A nanobody against a DUF1871 family protein from Peribacillus

An exposed phenylalanine on one of the target's helices marks this binding site, next to a second helix rich in glutamate and a short loop. The target is a DUF1871 family protein from Peribacillus, possibly a single domain of it, and the binder is a nanobody of 122 residues. Every structure here is a model, and every gain, loss or tie in binding is computed rather than measured.

Target sequence: MAEDLYSQVQKLLENWDPFEVGADGYETEIAECMQAIYEVDSVEELSAKIINIYEFSFGEVIKIEDAKKIAAEILLLKEQSSCS

Starting nanobody: QVQLQESGGGLVQAGGSLRLSCAASGTIDGRFADGWYRQAPGKERELVAGINSSGTIRYADSVKGRFTISRDNAKNTVYLQMNSLKPEDTAVYYCAVMLRYGWGRGRRYTYWGQGTQVTVSS

Residues are numbered sequentially along each chain, not by an antibody scheme. At the start, the nanobody's CDR1 and CDR2 gather around that phenylalanine, target Phe56. Its framework meets target Tyr6, Glu27, Thr28, Glu32 and Gln35, while CDR3 reaches target Val21, Gly25, Glu29 and Phe58. Each trial swaps nanobody residues in the baseline, the best design so far.

Trial 1 puts leucine in place of Phe32 in CDR1, which rests against target Ser57, Phe58 and Gly59, and tyrosine in place of Gly104 in CDR3, which grazes target Phe19 and Glu20. The variant ranks about level with the baseline, which stays. Leu32 only brushes Ser57, Tyr104 finds no lasting partner, and nanobody Arg108 gains a hydrogen bond to target Thr28. The ring at position 32 therefore seems dispensable.

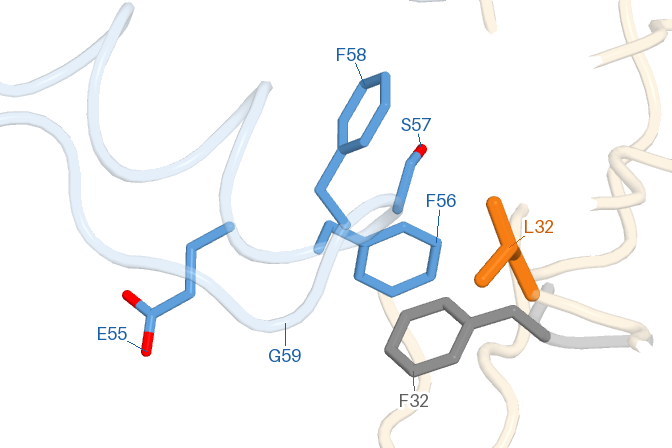
Leucine in place of Phe32 near target Ser57, Phe58 and Gly59, with the old side chain gray, the new one orange and target residues blue. Each close-up shows one of several predicted models, with close polar atoms joined by dashes; the text counts only contacts that most of the models share.

Trial 2 has valine in place of Gly50 in CDR2, lightly touching target Phe56, and tyrosine in place of Met98 in CDR3, which lies against target Thr28. It underperforms badly in silico and is dropped. The complex cannot be modelled reliably, so there are no new contacts to read. Both swaps add bulk at the interface, and either could cause crowding.

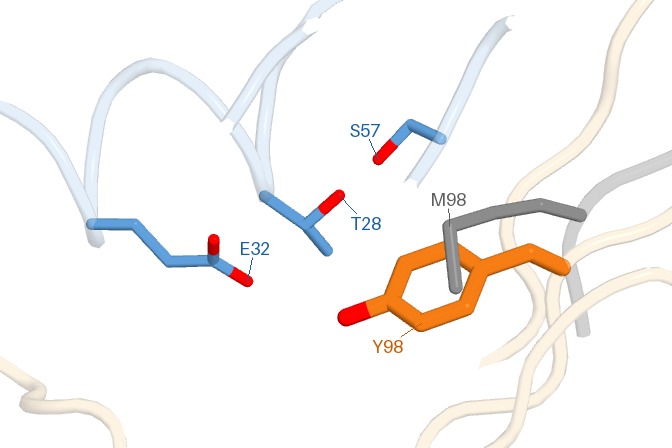
Tyrosine in place of Met98, with target Thr28, Glu32 and Ser57.

Trial 3 tests serine in place of the nanobody's Asn52, a CDR2 residue that packs against target Phe56 and hydrogen-bonds to its backbone. This design ranks far lower, and no dependable binding geometry emerges. Serine is shorter than asparagine and probably cannot reach the backbone.

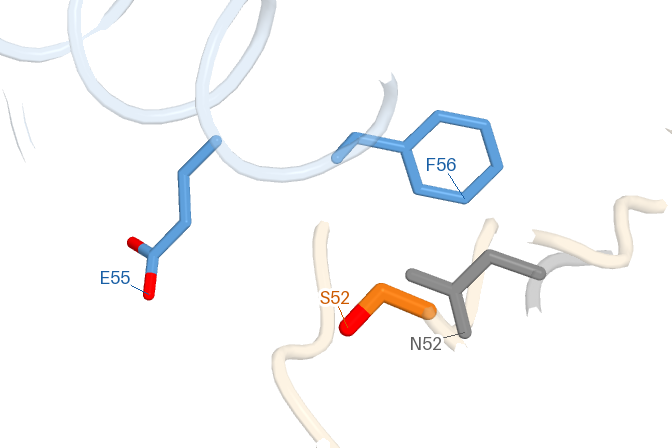
Serine in place of nanobody Asn52, beside target Glu55 and Phe56.

Trial 4 introduces phenylalanine in place of Gly50, at the edge of target Phe56. The swap is predicted to impair binding severely, again leaving the nanobody's placement uncertain. Glycine has no side chain, and the space it leaves is probably too tight for a ring.

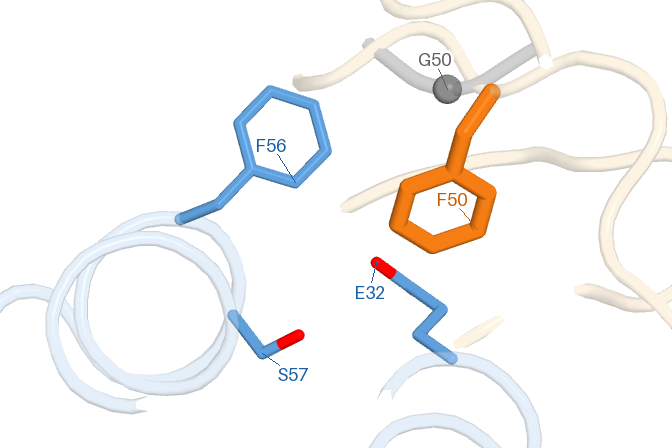
Phenylalanine in place of Gly50, among target Glu32, Phe56 and Ser57.

Trial 5 combines lysine in place of Ala33, a CDR1 residue lying against target Phe56 and Ser57, with serine in place of Arg107, a CDR3 residue with no persistent contact. The pair comes out ahead in the prediction and is carried forward. Lys33 keeps the alanine's packing, hydrogen-bonds to target Thr28 and Ser57, and forms salt bridges with Glu29 and Glu32. Ser107 remains free. Nanobody Arg108 trades its bridge to target Glu29 for a bond to the Ser57 backbone, and nanobody Phe32 leaves target Phe58 and Gly59. Though not tested alone, lysine is the likelier contributor, since its long chain delivers a positive charge to acidic residues beyond alanine's reach.

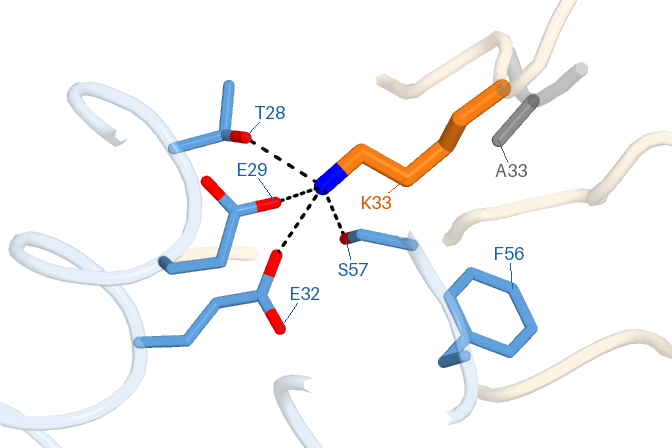
Lysine in place of Ala33, with target Thr28, Glu29, Glu32, Phe56 and Ser57.

Trial 6 repeats serine in place of nanobody Asn52, which is bonded to the target Phe56 backbone, now with Lys33 present. The variant is predicted to bind worse than the new baseline. This time the complex can be read: Ser52 still touches Phe56, but the hydrogen bond is gone. That supports the idea that the asparagine's reach matters.

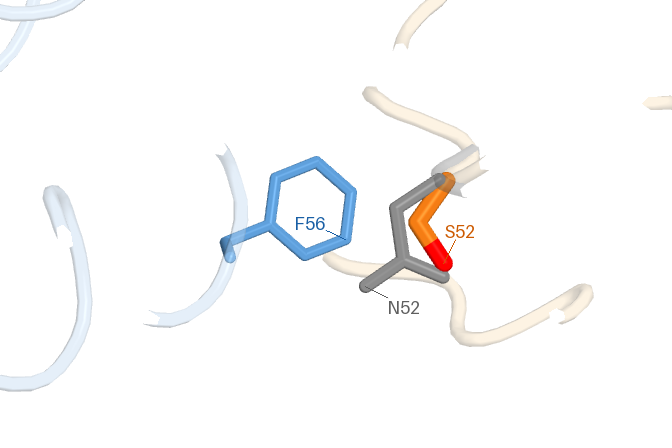
Serine in place of nanobody Asn52, next to target Phe56.

Trial 7 makes two CDR3 swaps: lysine in place of Met98, now only skimming target Thr28, and aspartate in place of Thr110, which skims target Glu27 and Thr28. The design outperforms the baseline in silico and replaces it. Lys98 forms a salt bridge with target Glu29, bonds to the Gly25 backbone and lies against Ser57 and Phe58. Asp110 packs against target Glu27 and Thr28, bonding to their backbone and to the Thr28 side chain, while nanobody Arg108 loses its bond to target Ser57. Backbone amides near the start of a helix are natural partners for a carboxylate. Asp110 also lies near the like-charged Glu29, a repulsion that Lys98 may soften. The credit cannot be divided between the swaps.

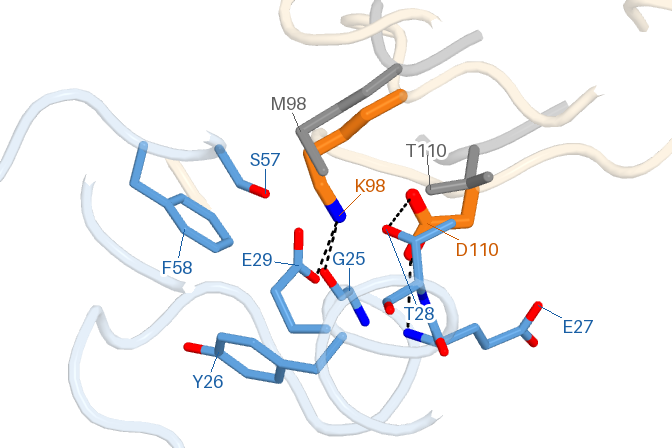
Aspartate in place of Thr110 and lysine in place of Met98, with target Gly25 through Glu29, Ser57 and Phe58.

Trial 8 places tryptophan in place of Tyr109 in CDR3, marginally in contact with target Asp24, and glycine in place of Asp110, with its bonds to target Glu27 and Thr28. The variant ranks lower and is set aside. Trp109 spreads over target Val21, Asp24 and Gly25 and bonds to Asp24, and nanobody Phe32 settles back on target Ser57 through Gly59, but Gly110 holds nothing. The added packing apparently fails to repay the aspartate's lost bonds.

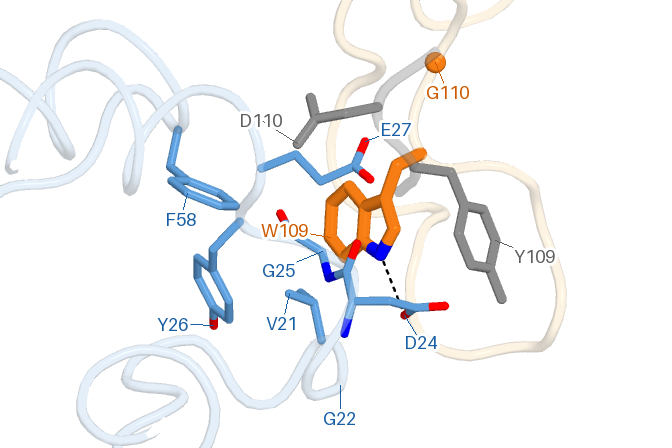
Glycine in place of Asp110 and tryptophan in place of Tyr109, along target Val21, Gly22 and Asp24 through Glu27.

Trial 9 uses tyrosine in place of Phe32, which now just grazes target Ser57, and threonine in place of Ile57, a CDR2 residue without a stable target contact. It comes out behind in the prediction. Tyr32 grazes Ser57 as before, and Thr57 faintly touches target Phe56. These contacts do not explain the decline.

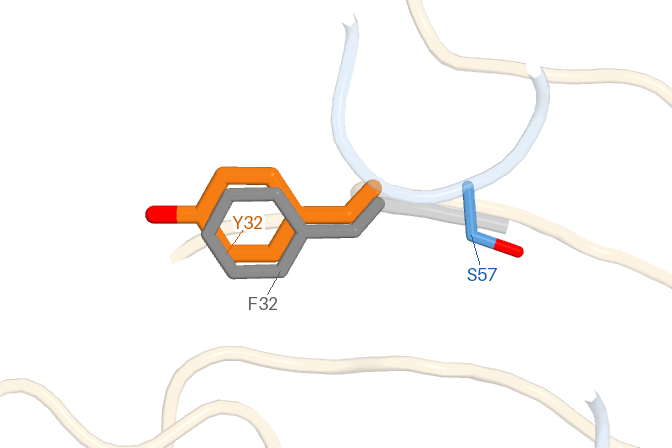
Tyrosine in place of Phe32, near target Ser57.

Trial 10 sets glycine in place of Ile51 in CDR2, which has only a glancing contact with target Phe56. Binding is predicted to be much worse. That contact is unchanged and nanobody Phe32 gains packing on target Ser57 and Phe58, yet the distant Asp110 loses its packing and side-chain bond with target Thr28. Isoleucine here usually faces the nanobody's core, so removing it may loosen CDR2 and shift the whole fit.

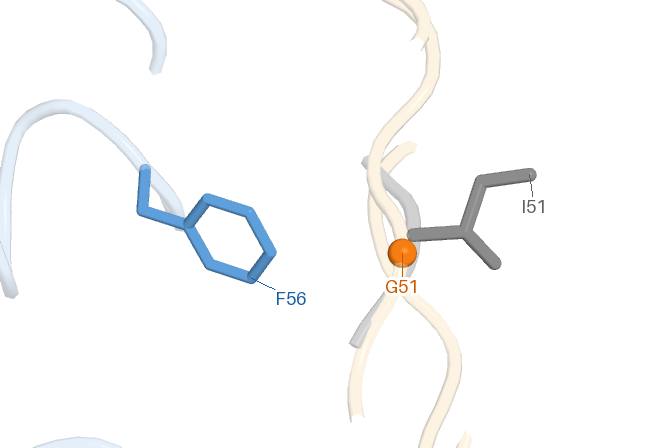
Glycine in place of Ile51, near target Phe56.

Trial 11 pairs asparagine in place of Gly50, bordering target Phe56, with isoleucine in place of Tyr109, bordering target Asp24. The result ranks far below the baseline. Asn50 bonds to target Glu32 and presses on Phe56, and Ile109 meets target Val21 and Gly25, but Asp110 again loosens its hold on target Thr28. Either swap could be responsible, although the earlier results at position 50 suggest that a side chain there wedges the partners out of register.

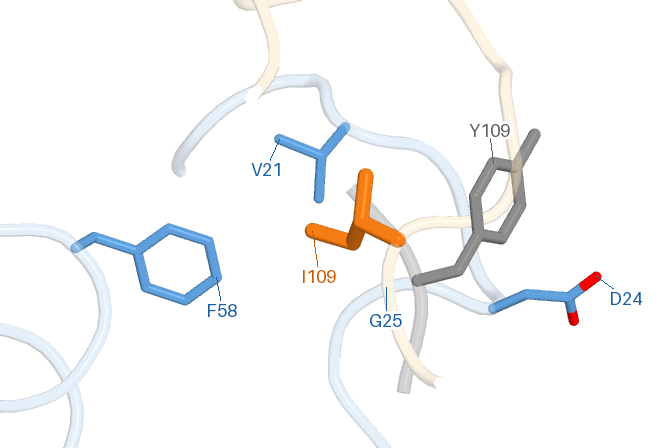
Isoleucine in place of Tyr109, with target Val21, Asp24, Gly25 and Phe58.

Trial 12 restores arginine in place of Ser107, which has no regular partner on the target. The swap is predicted to improve binding and joins the baseline. Arg107 lies against target Val21 and forms a salt bridge with Asp24, while neighbouring Arg108 packs on Val21 and bonds to it backbone to backbone. The same arginine was idle in the starting design, so the intervening swaps may have brought CDR3 within reach of the target loop.

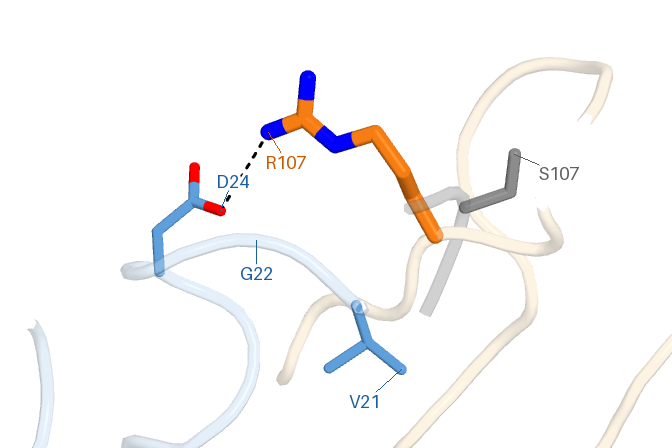
Arginine in place of Ser107, with target Val21, Gly22 and Asp24.

Trial 13 tries glutamine in place of Lys98, which engages target Gly25, Glu29 and Phe58, and asparagine in place of Asp110, which grips target Glu27 and Thr28. This variant falls far behind in the prediction. Gln98 bonds to target Thr28 and Glu29, and Asn110 to Thr28 and the Gly25 backbone. Nanobody Arg105 picks up target Phe19 and Glu60, while nanobody Tyr109 leaves target Asp24. Neutral amides still make hydrogen bonds, but these seem poor substitutes for the lysine's salt bridge and the aspartate's backbone bonds.

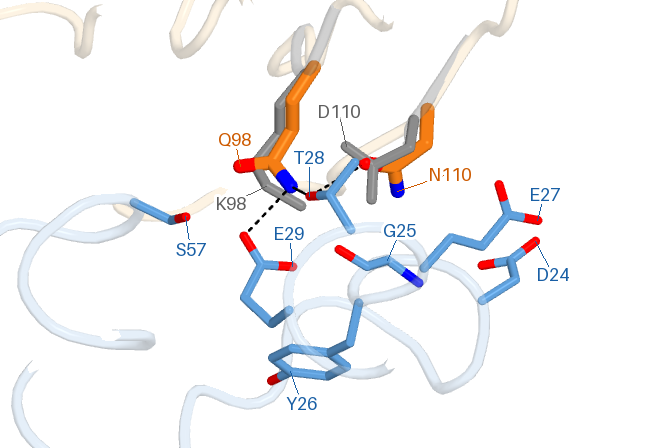
Asparagine in place of Asp110 and glutamine in place of Lys98, with target Asp24 through Glu29 and Ser57.

Trial 14 brings tyrosine in place of Arg58 in CDR2, which packs against target Phe56 and bonds to the target's own Asn52, and isoleucine in place of Arg108, which contacts target Val21 and Phe58. Predicted binding is essentially unchanged, and the baseline stands. Both new residues keep the packing but not the hydrogen bonds. Nanobody Lys98 gains contact with target Ser57 as Arg107 slips off target Val21. Positions 58 and 108 appear to supply nonpolar surface more than charge.

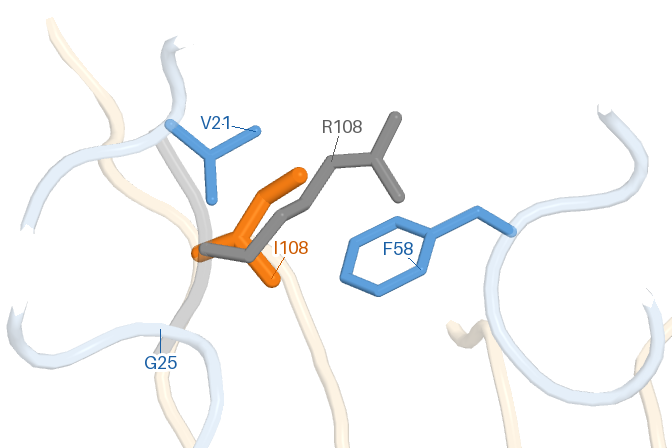
Isoleucine in place of Arg108, with target Val21, Gly25 and Phe58.

Trial 15 has methionine in place of Lys33, which bridges to target Glu29 and Glu32, and phenylalanine in place of Arg58, beside target Asn52 and Phe56. The design ranks much lower and yields no trustworthy model of the complex. Because a similar ring was tolerated at position 58, suspicion falls on methionine, which has roughly lysine's length but no charge for the glutamates.

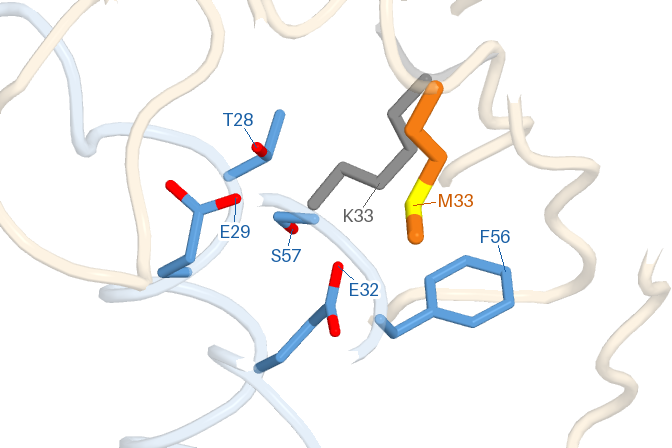
Methionine in place of Lys33, laid onto the earlier design's pose, with target Thr28, Glu29, Glu32, Phe56 and Ser57.

Trial 16 puts lysine in place of Arg107, which contacts target Val21 and Asp24, and histidine in place of Asp110, bonded to target Glu27 and Thr28. It underperforms by a wide margin in silico. Lys107 makes no lasting contact, and His110 holds Glu27 but not Thr28. Nanobody Arg108 and Tyr109 also release the target loop, despite new contacts elsewhere, including a bond from nanobody Glu46 to target Gln35. Histidine may be too bulky for the aspartate's niche, and lysine may not mimic arginine here, but the effects cannot be separated.

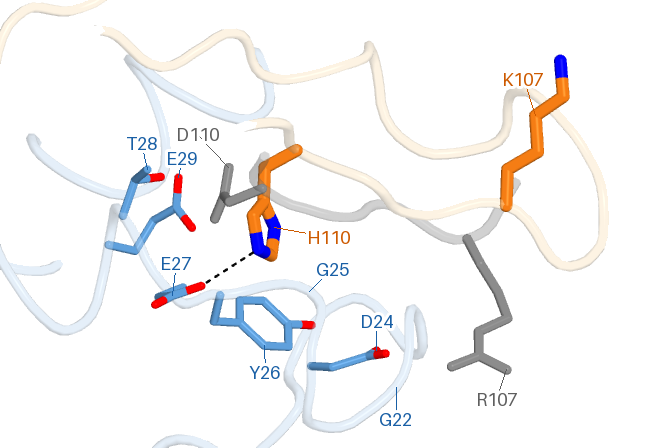
Histidine in place of Asp110 and lysine in place of Arg107, with target Gly22 and Asp24 through Glu29.

The best design overall comes from trial 12. It differs from the start by Lys33, Lys98 and Asp110, ranks far higher, and has a confidently predicted interface.

Final nanobody: QVQLQESGGGLVQAGGSLRLSCAASGTIDGRFKDGWYRQAPGKERELVAGINSSGTIRYADSVKGRFTISRDNAKNTVYLQMNSLKPEDTAVYYCAVKLRYGWGRGRRYDYWGQGTQVTVSS

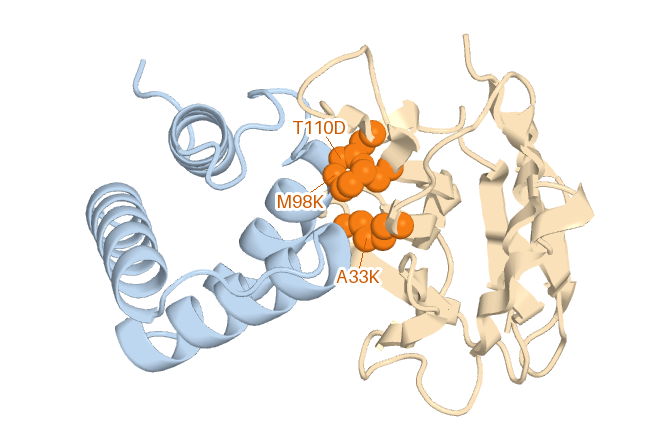
The whole final complex, with the target pale blue, the nanobody pale orange and side chains that differ from the start as orange spheres.

The predictions favor a binder that answers this acidic site with well-placed positive charge: lysine at 33 for target Glu29 and Glu32, lysine at 98 for Glu29, and arginine at 107 for Asp24. Position 110 fares best with aspartate, bonded to target Glu27 and Thr28. Around target Phe56, the models prefer asparagine at 52 for the backbone bond, glycine at 50 for room, and isoleucine at 51, probably for support. Framework Tyr37, Leu47 and Trp112, never varied, cover target Glu27, Thr28 and Glu32. Positions 58 and 108 seem to accept other side chains that keep their packing. The predictions argue against filling position 50, shortening 51 or 52, or neutralizing 33, 98 or 110, although those charges were only ever removed alongside another swap.